A histidine with an arginine just before it, the signature of the histidine phosphatase family, marks the site on this target, a family member from Nitriliruptoria. The binder is an antibody Fv with heavy (HC) and light (LC) chains, each numbered sequentially. Every structure and outcome here is computed, and none is measured.

Target: MPLLLLRHVHAGDRRSWDGDDRRRPASERGRRQAVGIVEQYADLPVRRILTSPYTRCVESVEPLAAARGVEVERDDALAEGVPLDVVHRLFAQAGPDAVLCSHGDVIGMVVRDLHDRGVDVGGPDGLRWAKGSTWLLAGADPRRPASVRYLPPPQRP

Starting design: VH: QVQLQQSGPELVRPGVSVKISCKGSGYTFTEYHMHWVKQSHAKSLEWIGVFIIAADITNYNQKFKGRATMTVDKSSSTAYMELARLTSEDSAIYYCARAEFLDDINVVMDYWGQGTSVTVSS VL: DIVLTQSPASLAVSLGQRATISCRASESLDIDDIILLNWFQQKPGQPPKLLISAASDLESGVPARFIGSGSGTDFSLNIHPVEEDDTAMYFCQQYFLGRFTFGGGTKLEIK

Co-folded model of the target and the binder:
Amino acid sequence: MPLLLLRHVHAGDRRSWDGDDRRRPASERGRRQAVGIVEQYADLPVRRILTSPYTRCVESVEPLAAARGVEVERDDALAEGVPLDVVHRLFAQAGPDAVLCSHGDVIGMVVRDLHDRGVDVGGPDGLRWAKGSTWLLAGADPRRPASVRYLPPPQRP
Amino acid sequence: QVQLQQSGPELVRPGVSVKISCKGSGYTFTEYHMHWVKQSHAKSLEWIGVFIIAADITNYNQKFKGRATMTVDKSSSTAYMELARLTSEDSAIYYCARAEFLDDINVVMDYWGQGTSVTVSS
Amino acid sequence: DIVLTQSPASLAVSLGQRATISCRASESLDIDDIILLNWFQQKPGQPPKLLISAASDLESGVPARFIGSGSGTDFSLNIHPVEEDDTAMYFCQQYFLGRFTFGGGTKLEIK
């Protein structure tokens, strides 16, 4: 039943990347995190994987997709800067047991909206969304989840 | 050289629309987002919205939703903002501003157009 | 929406002295080890120009005498030493999860 909101893995420094930021890849650490996500999700249902089309987001879910035999679906509704109503519409379309990989602003916007509407996200210190972290939204309607849980980034050197 | 060149001043009557253009040059237009900002005669700055060019998605300040329409023409690297049903309170300078995300969460508006003066008079 | 309150509204400073401009946010701008506050300078007849991002990160070409500091809800821009060219309006600006707001501005004049 859950929806999993994944922020892309570590991807190095934007200011050190020469070229189109949409093509900036996961770093070596980020690629290890992506493998760690496979293990972290081992006991979670994964029916669909949707991702921002940015290279770092796609690369965050490729190991999971391969391990679970699920296609990686690119969706512009998960890109940087998209408004909450666009994201909520995608929640309805994604259905149960979906992984949605996106950016810090989108993940943060969703979590802050839940907090502002009275969902327990872990108090003031619960407003977090580190690279490679996951928010698990439990319940029938991810816009009004029964509970939420934060999965910190996989700890892999 | 990054440049944002806006269309010239507008003098219009109440109740009509105005459409302002902003042409980007010196960079790859689709790699950045385009913002629109209003500056009233009191010097205050007000965010109108952003066009996420690569995704063709808009996000509007609620105050302007329904009156402001942002569009882009990727082939000419030009952004447009149309403001409808003008009143004297819309008399202002309107700016386009290029922006990018730093680290997915920190947005910087690093280059601005020269501004377009809109005067609404009866 | 997050409200940014600047003080003072106007400031007159002697050449070579220090100018201090404050910006207070209605809620913390510290997120995930990033501070989501920027500073702009607007000289007469010109568009705003980005000076400082992330509260303290100086933009390319901006003199080191501009110093941004603060965290949480309390931020300041210090200019030391003040030069003639610093006559301008100064704005703090935040982006927080799809919400852009600007402070009311501070006018700096040289005595």

At the outset, HC Asp104 reaches the target's His8 and Arg7 from CDR-H3, while CDR-H2 lies along the target's Gly81 and Val82. Each design is built on, and compared with, the incumbent, the best so far.

Suppose LC I31L and D32E were present: would the binder be predicted to bind more poorly? No, better, and this design becomes the incumbent. In CDR-L1, Leu31 rests against the target's Trp129 as isoleucine did. Asp32 formed a salt bridge with the target's Arg7, whereas the longer Glu32 touches Trp129 and hydrogen-bonds to its backbone. Neither mutation can be credited alone.

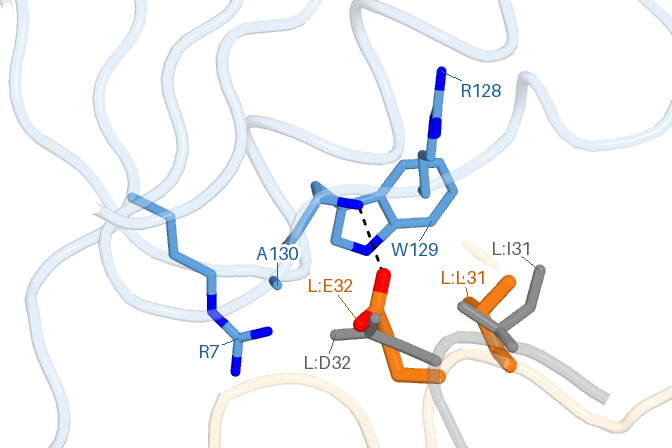
LC I31L and D32E near target Arg7 and Trp129, with old side chains gray, new ones orange and target residues blue. Dashes in these pictures mark polar contacts in a single prediction; the text counts only contacts that most of the models share.

Do HC I52S and E100K make the modelled association less stable? Yes, much less. Ile52 in CDR-H2 covered the target's Gly81 and Val82, and Glu100 in CDR-H3 paired with its Arg14. The variant has no reliable placement. Lost nonpolar contact and repulsion between lysine and arginine are both plausible causes.

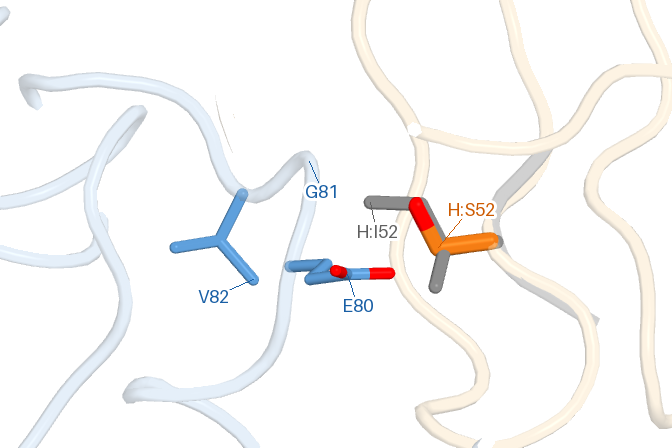
HC I52S near target Glu80, Gly81 and Val82.

Does HC I52H improve predicted binding? No, it makes it far worse. Histidine hydrogen-bonds to the backbone of the target's Glu80 and Gly81 but leaves Val82. HC Ala55 parts from the target's Asp76, and CDR-H3 loses hydrogen bonds to Arg7 and His103. The new polar bonds apparently cannot repay the disturbed fit.

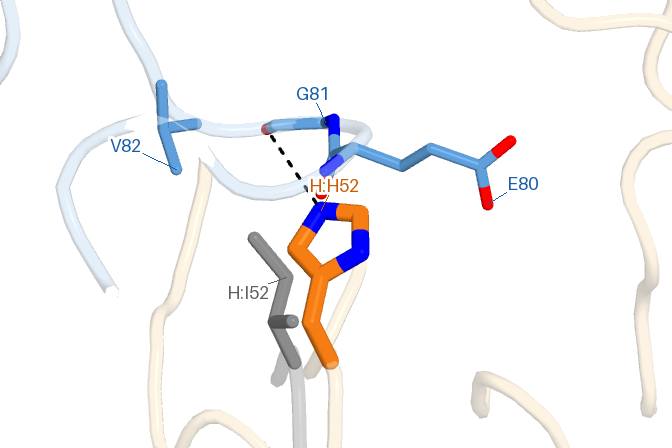
HC I52H beside target Glu80, Gly81 and Val82.

Is HC I52F a predicted gain, a loss or neutral? A large loss. Phenylalanine also keeps the target's Gly81 and gives up Val82. HC Ala55 and Asn59 lose the target's Asp76 and Pro83, and HC Asp104 its bond to Gly104. Being hydrophobic is not enough: the spot seems to need isoleucine's branched shape.

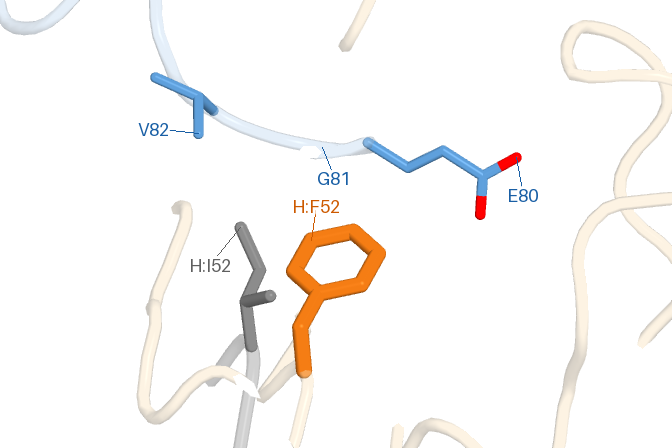
HC I52F with target Glu80, Gly81 and Val82.

Are HC A54Q and LC E32Y together expected to enhance affinity, reduce it or leave it alone? They reduce it sharply. Ala54 in CDR-H2 lay against the target's Arg22, and Glu32 bonded to the backbone of its Trp129. Both replacements are bulkier, but without a dependable model of the complex the blame cannot be divided.

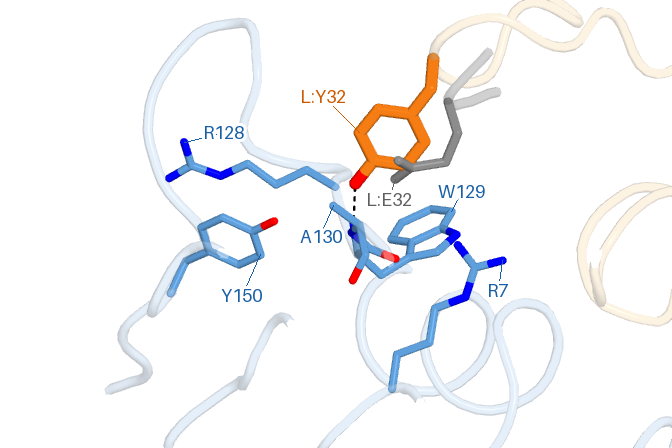
LC E32Y near target Arg7, Arg128 and Trp129.

With HC A54L and LC Y95N, would this be a poorer binder in the predictions? Yes, far poorer, with no credible binding arrangement. Leucine might crowd the target's Arg22, where alanine fitted. Tyr95 in CDR-L3 only grazed the target's Asp105, but its ring may support the binder's own loops.

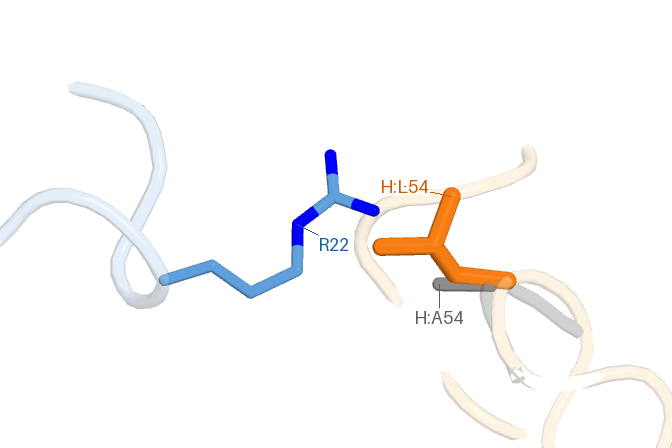
HC A54L beside target Arg22.

Does HC D103E destabilize the computed complex? No, stability is about the same, so the incumbent stays. Like aspartate, this CDR-H3 glutamate bridges to the target's Lys131 and bonds through its backbone to Arg7. It also nears the like-charged Asp13, and HC Asp104 loses its bond to the target's Gly104, at little apparent cost.

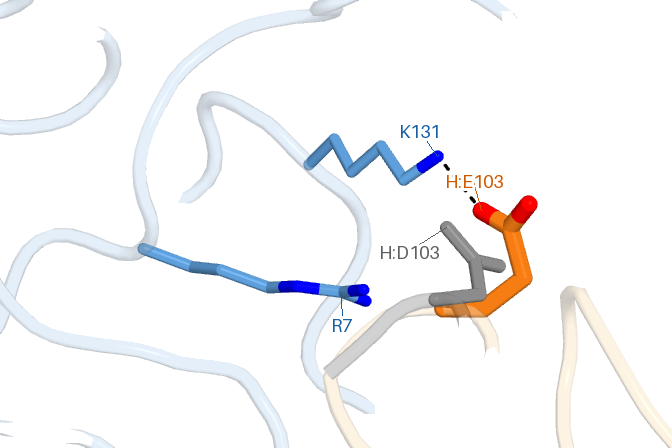
HC D103E with target Arg7 and Lys131.

Do HC I52N and A55R make the modelled binder hold the target better? No, far worse, and its position becomes uncertain. Asparagine puts a polar group where isoleucine met the target's Gly81 and Val82. Arginine could in principle pair with the target's Asp76, but may be too large for the space alanine occupied.

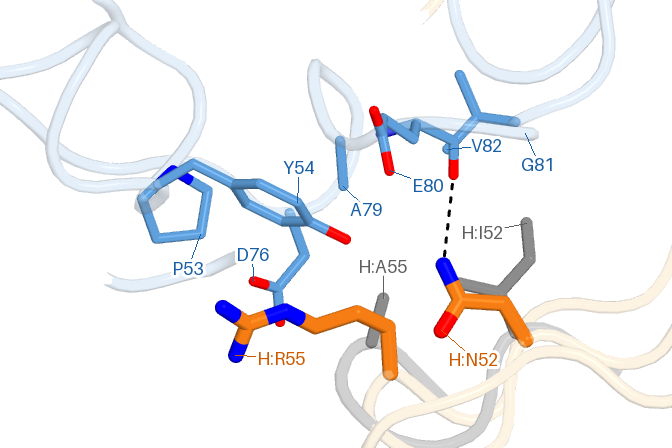
HC I52N and A55R near target Asp76, Gly81 and Val82.

Should HC D103F with D104S be labelled a predicted gain, loss or neutral change? A heavy loss, with no trustworthy structure to inspect. Asp103 paired with the target's Lys131. Asp104 formed salt bridges with its Arg7 and Arg56 and hydrogen bonds with His8 and His103, much as a phosphate might. Removing both charges probably leaves this basic pocket unsatisfied.

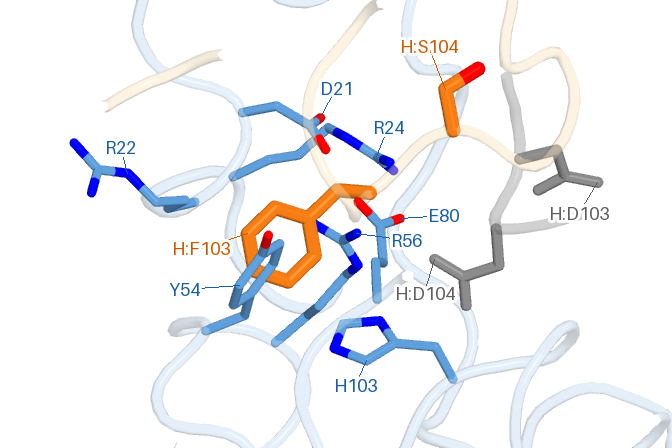
HC D103F and D104S, laid onto the earlier design's pose, with target Arg22, Arg56 and His103.

How do HC L102R and LC E32Y affect predicted affinity? They lower it greatly. Leu102 in CDR-H3 brushed the target's Arg14 and Arg15, whereas arginine, perhaps repelled, finds no lasting partner. Tyr32 trades the target's Trp129 for Arg128 and Ala130. LC Glu59 also loses its salt bridge to Arg15, and LC Leu97 its contact with Trp129.

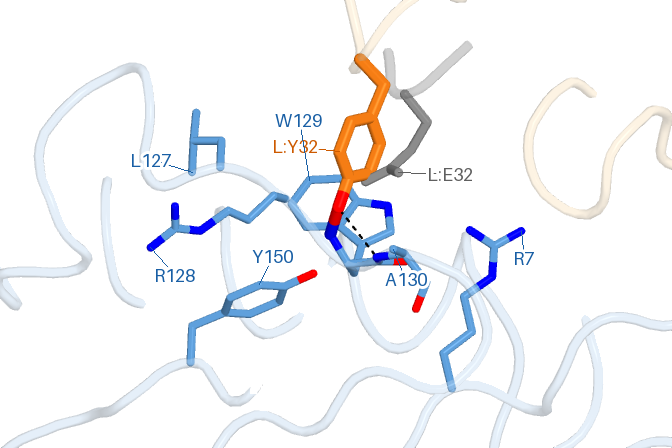
LC E32Y among target Arg128, Trp129 and Ala130.

Suppose LC E32M came alone: would modelled binding suffer? Yes, badly. Methionine touches the target's Arg128 and Trp129, and HC His33 newly meets its Glu80, but the hydrogen bond to the Trp129 backbone is gone. This single mutation suggests that nonpolar contact cannot replace a carboxylate here.

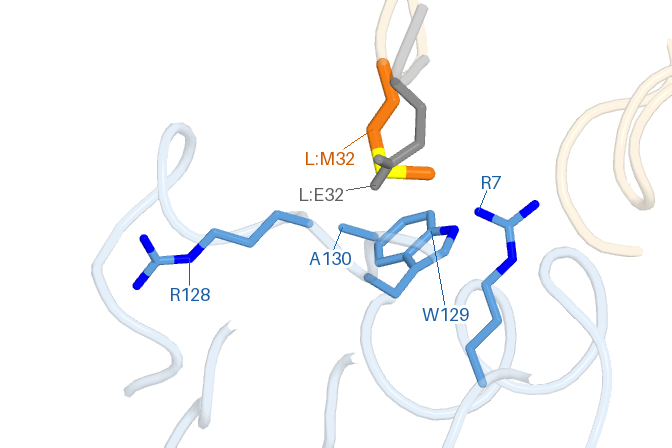
LC E32M near target Arg7, Arg128 and Trp129.

Do HC D104T and LC L97Y make the predicted association less stable? Yes, far less, and no convincing complex emerges. Threonine lacks the charge that engaged the target's Arg7 and Arg56. Tyrosine may overfill the place where Leu97 of CDR-L3 nestled among the target's Gly108, Met109, Arg112 and Trp129. Either could be responsible.

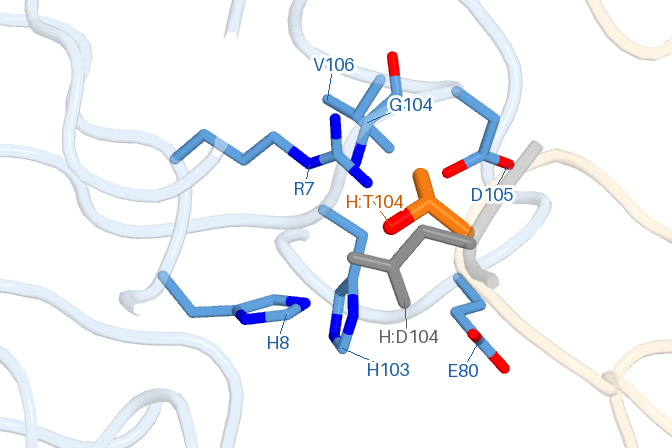
HC D104T, laid onto the earlier design's pose, with target Arg7, His8 and His103.

Does HC I57D strengthen computed binding? No, it weakens it greatly, leaving the binder without a clear position. Ile57 in CDR-H2 sat against the target's Asp76, Val82 and Val86. Aspartate is probably doubly unsuitable, as a charge next to valines and an acid next to another acid.

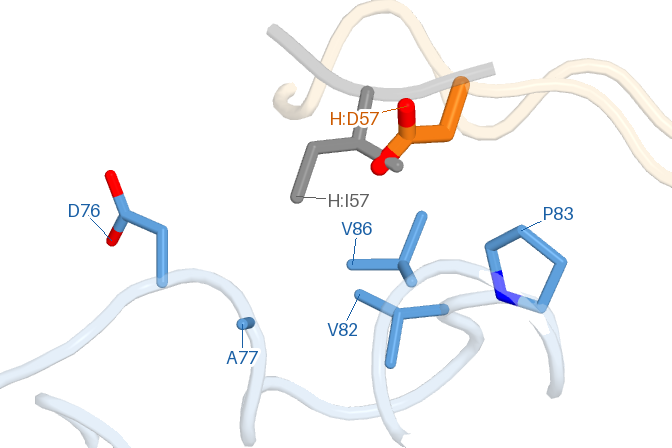
HC I57D near target Asp76, Val82 and Val86.

Is HC I57V with LC E32F a gain, a loss or neutral in the predictions? A large loss, with no firm placement. Valine offers less surface to the target's Val82 and Val86, and phenylalanine cannot make glutamate's bond to the Trp129 backbone. Given the methionine result, LC position 32 is the likelier cause, but valine is not cleared.

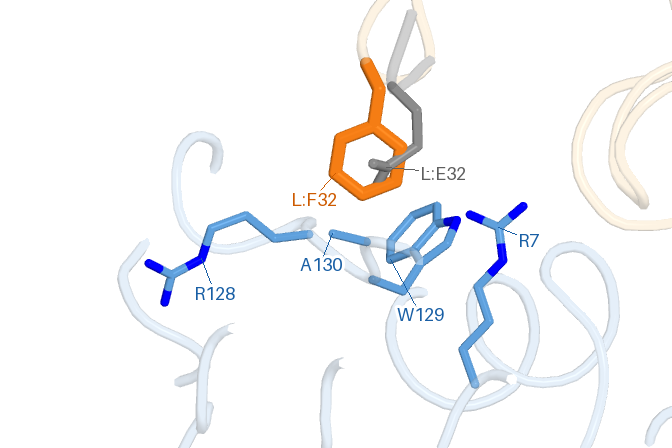
LC E32F near target Arg7, Arg128 and Trp129.

Is LC I35S expected to be affinity-enhancing, affinity-reducing or neutral? Affinity-enhancing, and it joins the incumbent. Neither isoleucine nor serine at this CDR-L1 position holds any sustained contact with the target. However, LC Glu32 leaves the target's Trp129 for a salt bridge with Arg7, and HC Asp104 settles against its Gly104. The smaller side chain may act indirectly, letting the loop shift.

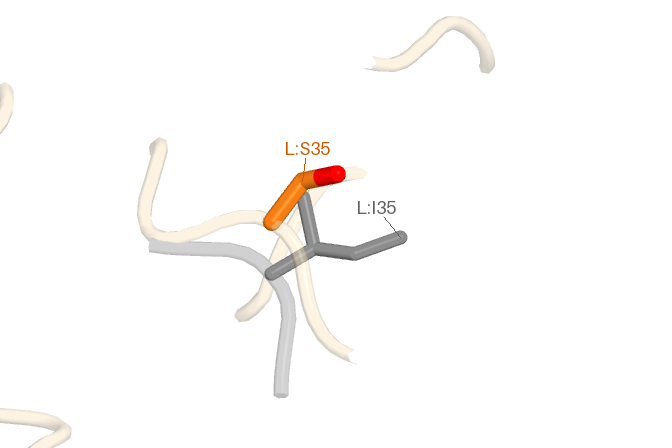
LC I35S, with no target residue close enough to be drawn.

Suppose HC A54G and E100F were present: would predicted binding be poorer? No, better, and both are kept. Gly54 only skims the target's Arg22 and Asp76, while HC Thr30 gains a backbone hydrogen bond to Arg22, perhaps using the freed room. Phe100 replaces the salt bridge to the target's Arg14 with close contact, plausibly a cation–π interaction. Their separate contributions are unknown.

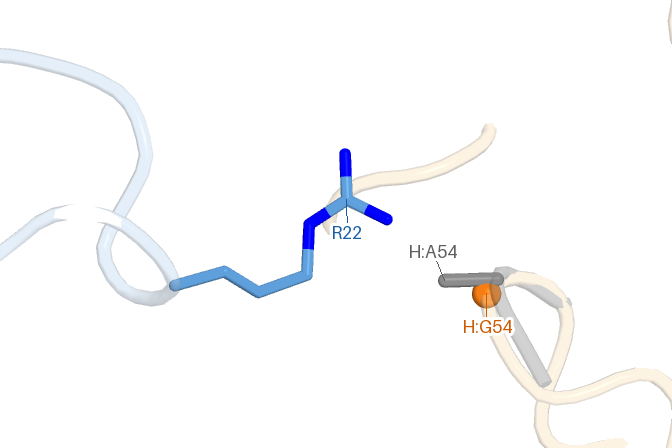
HC A54G beside target Arg22.

This design is the best overall, combining HC A54G and E100F with LC I31L, D32E and I35S. It is predicted to bind far better than the start, with a confidently modelled interface.

Final design: VH: QVQLQQSGPELVRPGVSVKISCKGSGYTFTEYHMHWVKQSHAKSLEWIGVFIIGADITNYNQKFKGRATMTVDKSSSTAYMELARLTSEDSAIYYCARAFFLDDINVVMDYWGQGTSVTVSS VL: DIVLTQSPASLAVSLGQRATISCRASESLDLEDISLLNWFQQKPGQPPKLLISAASDLESGVPARFIGSGSGTDFSLNIHPVEEDDTAMYFCQQYFLGRFTFGGGTKLEIK

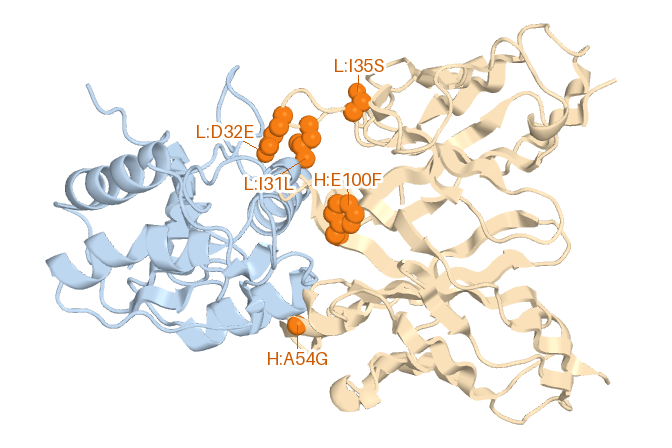
The whole final complex, with the target pale blue, the binder pale orange and side chains that differ from the start as orange spheres.

The predictions favor acids facing this target's basic pocket: aspartate at HC 104 for Arg7, Arg56, His8 and His103, and either acid at HC 103. They favor glutamate at LC 32, which finally engages both Arg7 and Trp129. Around the pocket they favor branched nonpolar side chains, with isoleucines at HC 52 and 57 over the target's Val82, and leucines at LC 31 and 97 against its Trp129. Serine is preferred to isoleucine at LC 35 and, as a pair, HC Gly54 and Phe100 suit the target's Arg22 and Arg14.

The predictions argue against rings at HC 52, an acid at HC 57 and losing the carboxylate at LC 32. More tentatively, since these mutations came only in pairs, they discourage removing the charge at HC 104, adding bulk at HC 54, HC 55 or LC 97, and placing positive charges near the target's Arg14 and Arg15.